The target is a prolyl 4-hydroxylase alpha subunit Fe(2+) 2OG dioxygenase domain-containing protein from Pseudomonadota.

Target sequence: MSFLNSIQNQAKKHEFPFDHWEYNNALSDGAIEEIIKADIPDVSKHNLNYDGTRAIDGGAAEFREGIASGGEAIKFRCFVTKENEKKFPNLVKFIKELQSKEVHGTISKMIDRDLSNSYVRVEVICDREGFWLKPHCDIKEKLMSGLIFINNANESEDLGTDFYNEKLEKVKTVPYKNNYGYMFTSGPNTWHGMEKKKIVKERRCIQVNYVTFETDWKVL

Starting minibinder sequence: GVIMVKNFELDEVKKILNKLVVKHEDTDDPEEKEKILEQIESVAQQVVKYYGKEEGKKLLRKIINDIDEVLPFSASALIEAYKKLS

Folding the sequences together gives this model.
Amino acid sequence: MSFLNSIQNQAKKHEFPFDHWEYNNALSDGAIEEIIKADIPDVSKHNLNYDGTRAIDGGAAEFREGIASGGEAIKFRCFVTKENEKKFPNLVKFIKELQSKEVHGTISKMIDRDLSNSYVRVEVICDREGFWLKPHCDIKEKLMSGLIFINNANESEDLGTDFYNEKLEKVKTVPYKNNYGYMFTSGPNTWHGMEKKKIVKERRCIQVNYVTFETDWKVL
Amino acid sequence: GVIMVKNFELDEVKKILNKLVVKHEDTDDPEEKEKILEQIESVAQQVVKYYGKEEGKKLLRKIINDIDEVLPFSASALIEAYKKLS
């Protein structure tokens, strides 16, 4: 079955601490295999550290430059693009679903956000020990944000995304289940991140966005 | 004044834009924010002038994605500047 089947038939709306949707069986076995096999380097083996925040004062930005080299070898994250699509044929099929009128139309109705004329972005992620990301709301240009978790390594379910209330207290963690996703639309109360937690081996996922800025993957 | 880009390599342009984006986010004064936005726009225009529209925009899209990856809450000023390119 397709990604459309997952979001239409298995998605559940949650209203706490803000509106979001969680869904099962999001990705094909082939896409899961591509995420598991993606060669994303260990940050610690490259004399880099997670800083959990923006690069704000020049020093932090300069520190992060080594993380954002455009590829598969040094970055702990990797965008799926026309340049590397041959490595990710099944994730490209997934992107094509997201580009389709049926899928982005369905998501648009679910989150009550116009996704016409938007662009799809998919990022393959492998976080390792030391990863954290402070509570934040996404920029307005991210019309839809979500992760799809791949827990192949039997990591703790508490390694999902943390959601916070308006006082920035953690009140929910989306469970880090295999092939389990969530989504929401950007807004002023959509506080999310991840506290620093024990990662025994690795935390793999993909980030899925519809954005207003140009990517290789304009919706149909 | 206007920042003049002297080295158009990706990493050097990204350093300039990254600092301007952070400064724009950290400033509350509307007049100062507008001046910083004008600097971001000027740098983006210089990139397009140096590389040509197609290749310049391609480089700026890469920088937008790199900044958004590192600063997931700060890229808006550069995105707006990118949208204004003719």

Every structure and outcome here is a computed prediction, untested by experiment.

Round 1 makes the substitution p.Arg61Lys in binder helix 3, where the arginine packs against the target's Glu214 and forms a salt bridge with it. Is the predicted effect on affinity enhancing, neutral or detrimental?

Detrimental, so the starting design remains the current lead. The variant has no reliable placement on the target. Lysine keeps the charge, but may be a poor substitute for arginine's longer reach and broad hydrogen-bonding tip.

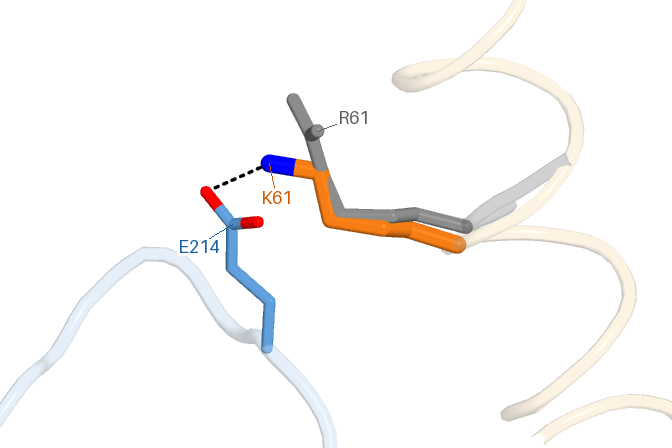
p.Arg61Lys beside the target's Glu214, with the old side chain gray, the new one orange and target residues blue. Only one of the repeated predictions is pictured each time, with dashes for its possible hydrogen bonds; the text goes by what most predictions agree on, which may be fewer bonds.

In round 2, p.Glu69Ser replaces a helix 3 glutamate that rests against the target's Arg77, close to its negatively charged Glu123. Which label fits the prediction: beneficial, detrimental or neutral?

Beneficial, and this becomes the current lead. Serine keeps the Arg77 contact and adds the target's Phe79, while binder Leu71 settles against target Thr53. A small, uncharged side chain probably relieves repulsion from Glu123.

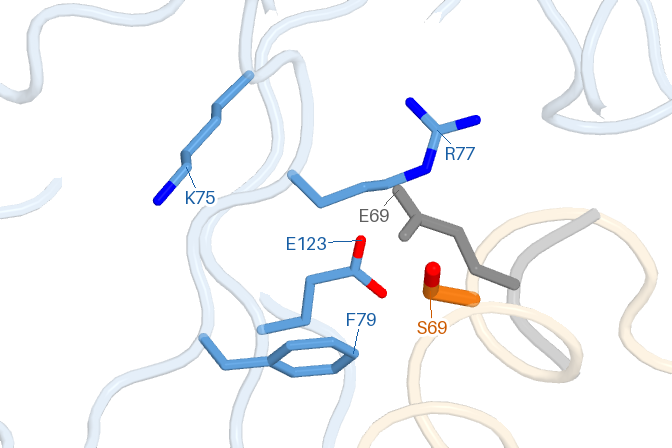
p.Glu69Ser with the target's Lys75, Arg77, Phe79 and Glu123.

Round 3 tries p.Asp11Thr/p.Arg61Lys. Binder Asp11, in helix 1, has no consistent target contact, while Arg61 pairs with target Glu214. Is this predicted to be favourable or unfavourable for binding?

Unfavourable, and both are dropped. Thr11 makes no lasting contact, Lys61 preserves the packing and salt bridge, and binder Asn65 gains a hydrogen bond to Glu214's backbone. These contacts do not explain the loss, though round 1 casts suspicion on the lysine.

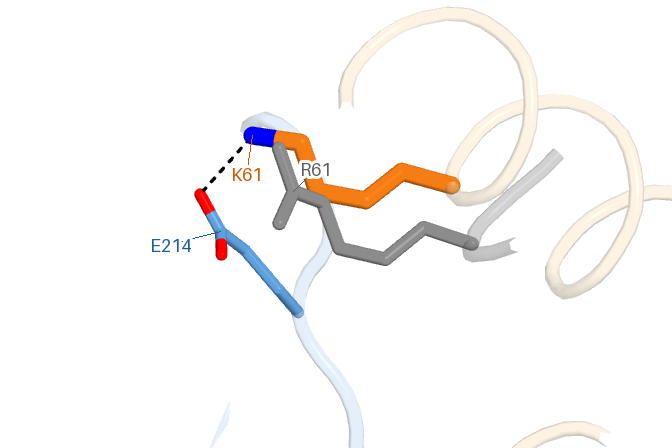
p.Arg61Lys with the target's Glu214.

Round 4 brings p.Glu25Asp, at a helix 1 position with no regular target partner. As a best estimate, does it strengthen, weaken or preserve binding?

It preserves binding, by this estimate, and is not adopted. Aspartate also stays clear of the target, while binder Val70 trades target Phe63 for Arg54. Shortening an acid outside the interface seems to matter little.

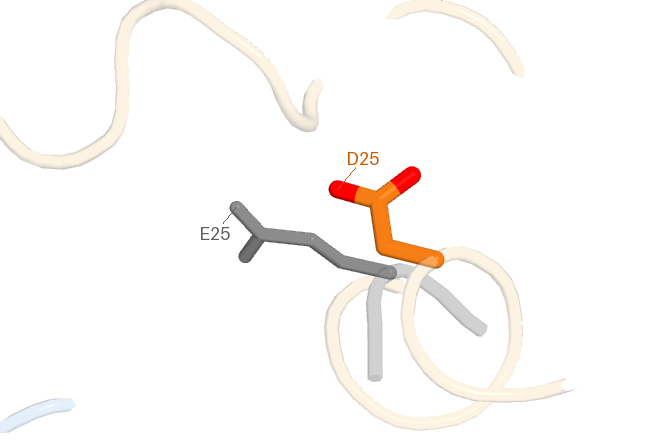
p.Glu25Asp, with no target residue near enough to draw.

Round 5 tests p.Lys15Asn, also in helix 1, where the lysine has no persistent hold on the target. Is the binder predicted to become stickier?

No, it is likely unchanged, and the current lead stands. Asparagine finds no partner either, and binder Val70 loses target Phe63 at no evident cost.

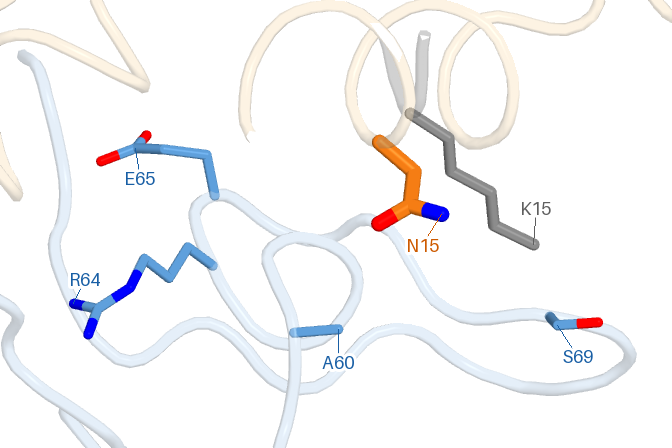
p.Lys15Asn near the target's Ala60, Arg64, Glu65 and Ser69.

In round 6, p.Asn18Gly removes a helix 1 side chain that does not regularly meet the target. Is the variant predicted to bind more strongly?

No, it appears to bind more weakly and is set aside. Glycine only grazes the target's Phe63, and binder Leu71 loses target Thr53. Glycine's flexibility may unsettle the helix.

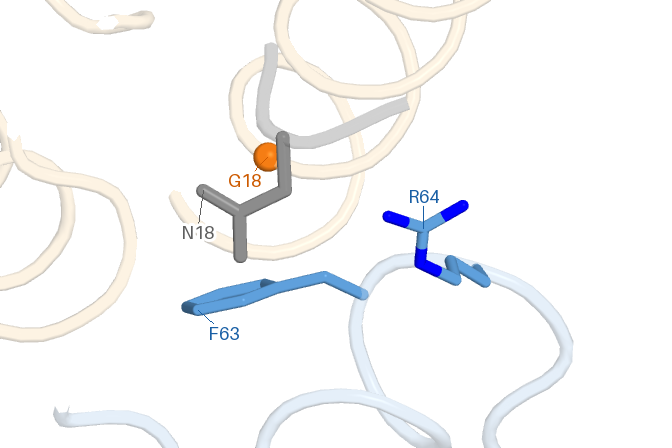
p.Asn18Gly near the target's Phe63 and Arg64.

Round 7 combines p.Val22Asp/p.Pro72Arg/p.Ile79Lys/p.Lys83His. Val22 in helix 1 lies against target Arg64, and the loop residue Pro72 against target His136. In helix 4, Ile79 packs against target Glu141 and Phe213, and Lys83 brushes target Thr212. Is the expected effect on affinity enhancing, neutral or detrimental?

Strongly detrimental, and none is kept. No dependable binding arrangement emerges. Putting charges where nonpolar side chains packed is a plausible cause, but no single substitution can be blamed.

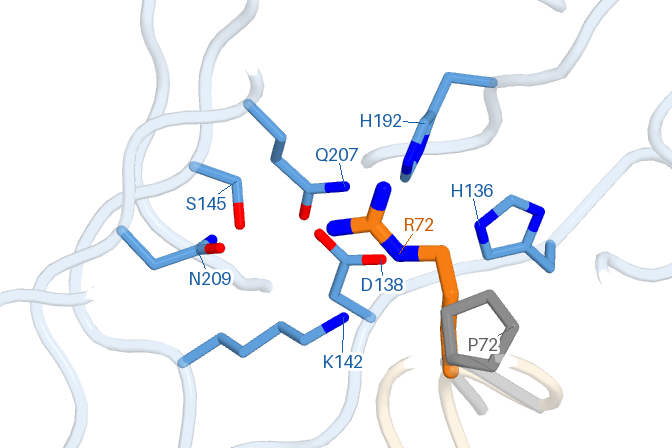
p.Pro72Arg, laid onto the earlier design's pose, with the target's His136, Asp138, Lys142, Ser145, His192, Gln207 and Asn209.

Round 8 makes p.Lys19Asn/p.Glu80Phe. Lys19 in helix 1 leans on target Glu65, and Glu80 in helix 4 forms a salt bridge with target Lys140 while sitting near the like-charged Glu141. Is the pair predicted to be beneficial, detrimental or neutral?

Detrimental, so the current lead holds. The variant's position on the target is uncertain. Each substitution removes a charge next to an opposite one, and either could be responsible.

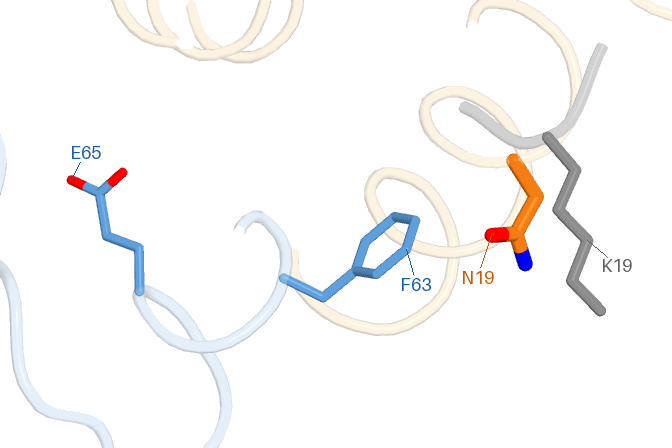
p.Lys19Asn with the target's Phe63 and Glu65.

In round 9, p.Asp68Phe replaces a helix 3 aspartate that forms salt bridges with the target's Arg121 and Lys142. Should we expect this to be favourable or unfavourable for binding?

Very unfavourable in the prediction, and Asp68 stays. The variant cannot be placed with confidence. A bulky, uncharged ring presumably leaves this positive patch without its counter-charge and may crowd it too.

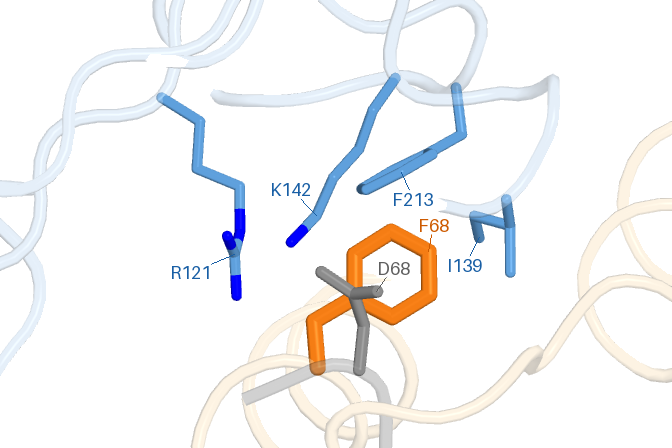
p.Asp68Phe among the target's Arg121, Ile139, Lys142 and Phe213.

Round 10 introduces p.Ser74Arg in the loop before helix 4, where serine lightly touches target Ile139. Is it estimated to strengthen, weaken or preserve binding?

It weakens binding, by this estimate, and is discarded. Arginine lands near the target's Lys134 and the binder shifts, taking its Glu80 away from target Glu141. The new repulsion between positive charges, or the added bulk, may outweigh that relief.

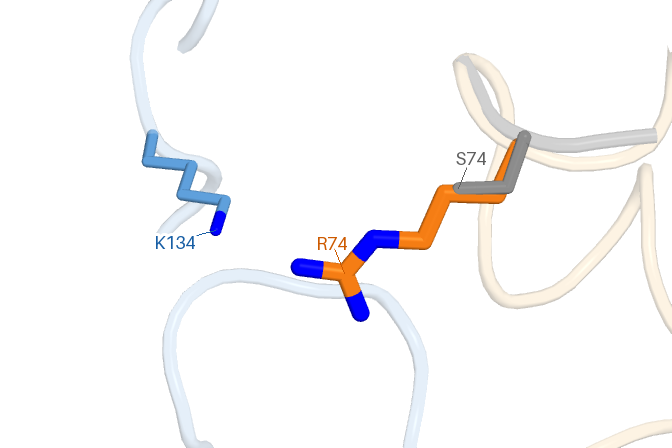
p.Ser74Arg near the target's Lys134.

Round 11 joins p.Lys14Glu/p.Asn18His/p.Asn65Asp/p.Ser74Ala. Lys14 and Asn18 in helix 1 lack stable target contacts, Asn65 in helix 3 hydrogen-bonds to target Arg121, and Ser74 skims target Ile139. Is the binder likely to be stickier in the model?

Yes, likely much stickier, and all four enter the current lead. The binder repositions, with Glu14 forming a salt bridge to target Arg77, and Asp65 forming one to target Arg121 while packing against target Phe79. His18 has no steady partner, Ala74 still skims Ile139, and binder Val70 meets target Arg54. Better charge matching may help, but the credit cannot be divided.

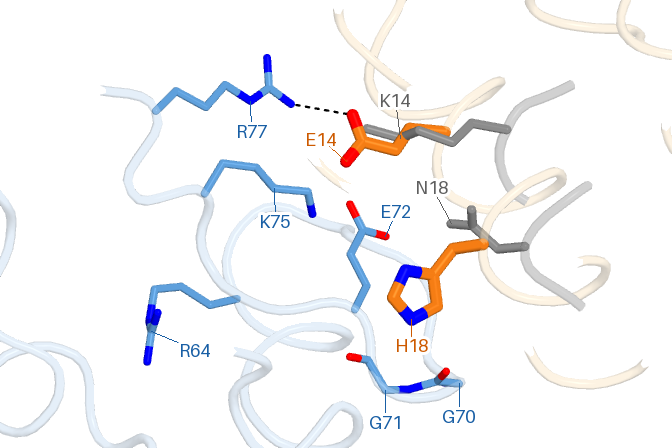
p.Asn18His and p.Lys14Glu with the target's Arg64, Gly70, Gly71, Glu72, Lys75 and Arg77.

In round 12, p.Arg61Ile replaces the arginine that packs and pairs with target Glu214. Is this variant predicted to bind more strongly?

No, it appears to bind far more weakly, and arginine is retained. No convincing pose is found. Isoleucine cannot form the salt bridge, and since lysine also fell short, arginine's shape probably matters along with its charge.

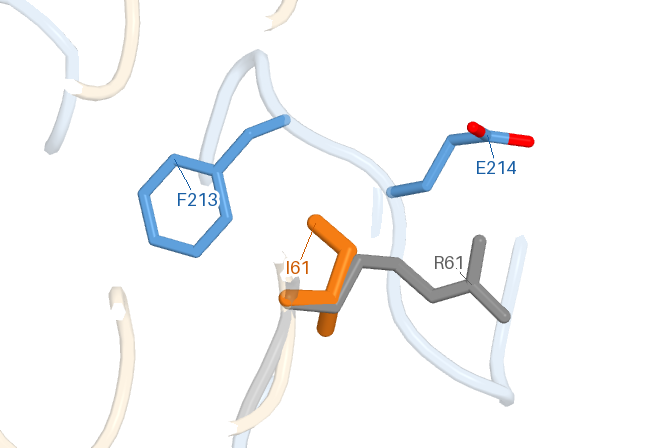
p.Arg61Ile with the target's Phe213 and Glu214.

Round 13 tries p.Leu71Phe, at a loop leucine resting on target Thr53. Would the computed effect on affinity be enhancing, neutral or detrimental?

Strongly detrimental, so leucine remains. Phenylalanine keeps Thr53 and also reaches target Ala55, so the contacts alone do not account for the drop. The rigid ring may fit this spot awkwardly.

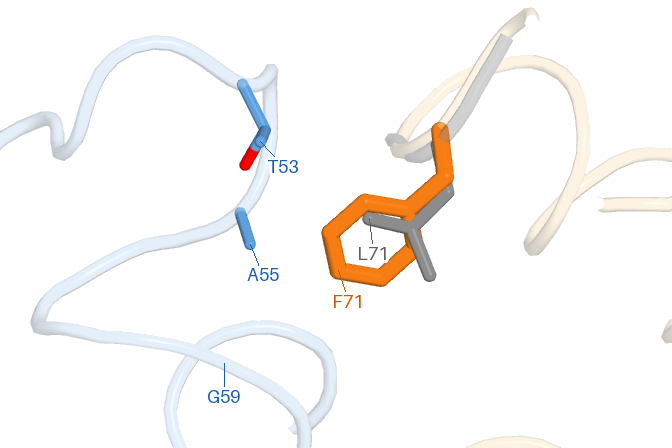
p.Leu71Phe with the target's Thr53, Ala55 and Gly59.

Round 14 makes p.Ala77Pro near the start of helix 4, where alanine has no sustained target contact. Is the predicted effect beneficial, detrimental or neutral?

Beneficial, and the proline joins the current lead. It makes no steady contact either, so any explanation is indirect. Proline often suits a helix's first turn and may stiffen the binder here.

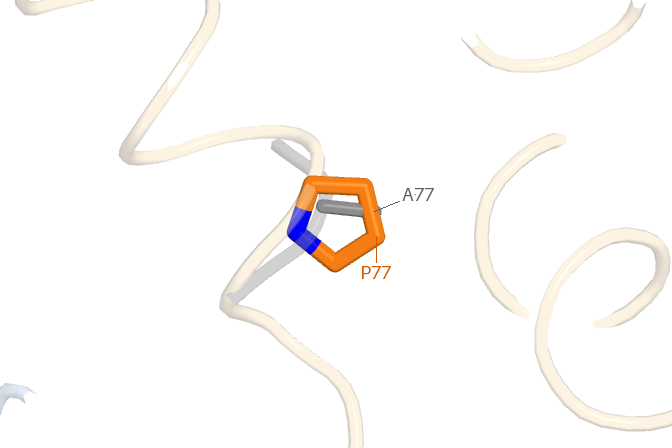
p.Ala77Pro, with no target residue within drawing range.

Round 15 pairs p.Asp65Asn/p.Glu80Asp. Binder Asp65 packs against target Phe79 and forms a salt bridge with target Arg121, while binder Glu80 sits near the target's acidic Glu141. Is the prediction for binding favourable or unfavourable?

Favourable, and both are carried forward. The restored Asn65 keeps Phe79 and hydrogen-bonds to Arg121, Asp80 remains near Glu141, and the backbone of binder Pro72 gains a hydrogen bond to target Lys142. Neither substitution is isolated, but the result suggests that a charge at position 65 is dispensable.

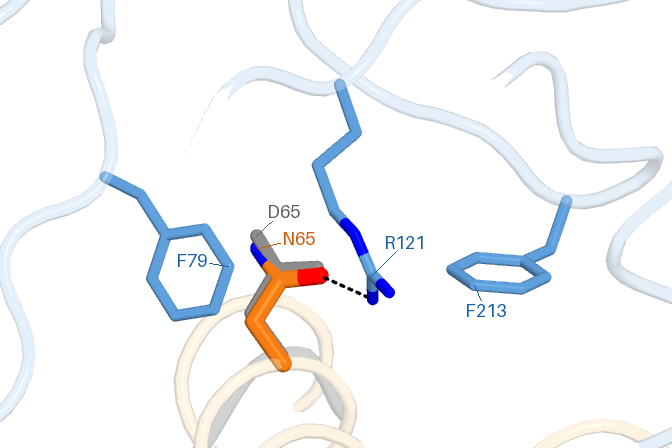
p.Asp65Asn with the target's Phe79, Arg121 and Phe213.

This design is the overall best, with a confidently modelled interface and far better predicted binding than the start. It carries p.Lys14Glu/p.Asn18His/p.Glu69Ser/p.Ser74Ala/p.Ala77Pro/p.Glu80Asp.

Final sequence: GVIMVKNFELDEVEKILHKLVVKHEDTDDPEEKEKILEQIESVAQQVVKYYGKEEGKKLLRKIINDIDSVLPFAASPLIDAYKKLS

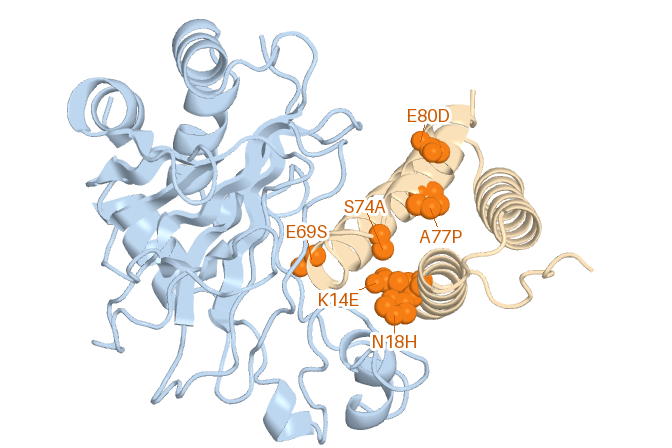
The final complex, with the target pale blue, the binder pale orange and side chains that differ from the start as orange spheres.

What does this target want from a binder?

The predictions favor a helix 3 with arginine at 61 for target Glu214, aspartate at 68 for target Arg121 and Lys142, and a small, neutral polar residue at 69, where serine ends up hydrogen-bonding to target Arg77 and Glu123. Either asparagine or aspartate at 65 can engage target Arg121.

Nonpolar packing surrounds these polar contacts: binder Ile64 and Ile79 meet target Phe213, and the loop's Leu71, Pro72 and Phe73 cover target Thr53 and His136. In helix 4, Ser76, Tyr82 and Lys83 hydrogen-bond to target Glu141, Glu214 and Thr212 respectively, and proline is favored at 77. Binder Glu14 and His18 finish against target Phe63, though their separate contributions are unknown.

The predictions argue against lysine or isoleucine at binder position 61, phenylalanine at 68 or 71, glutamate at 69, arginine at 74, glycine at 18, and replacing several nonpolar contact residues with charged ones at once.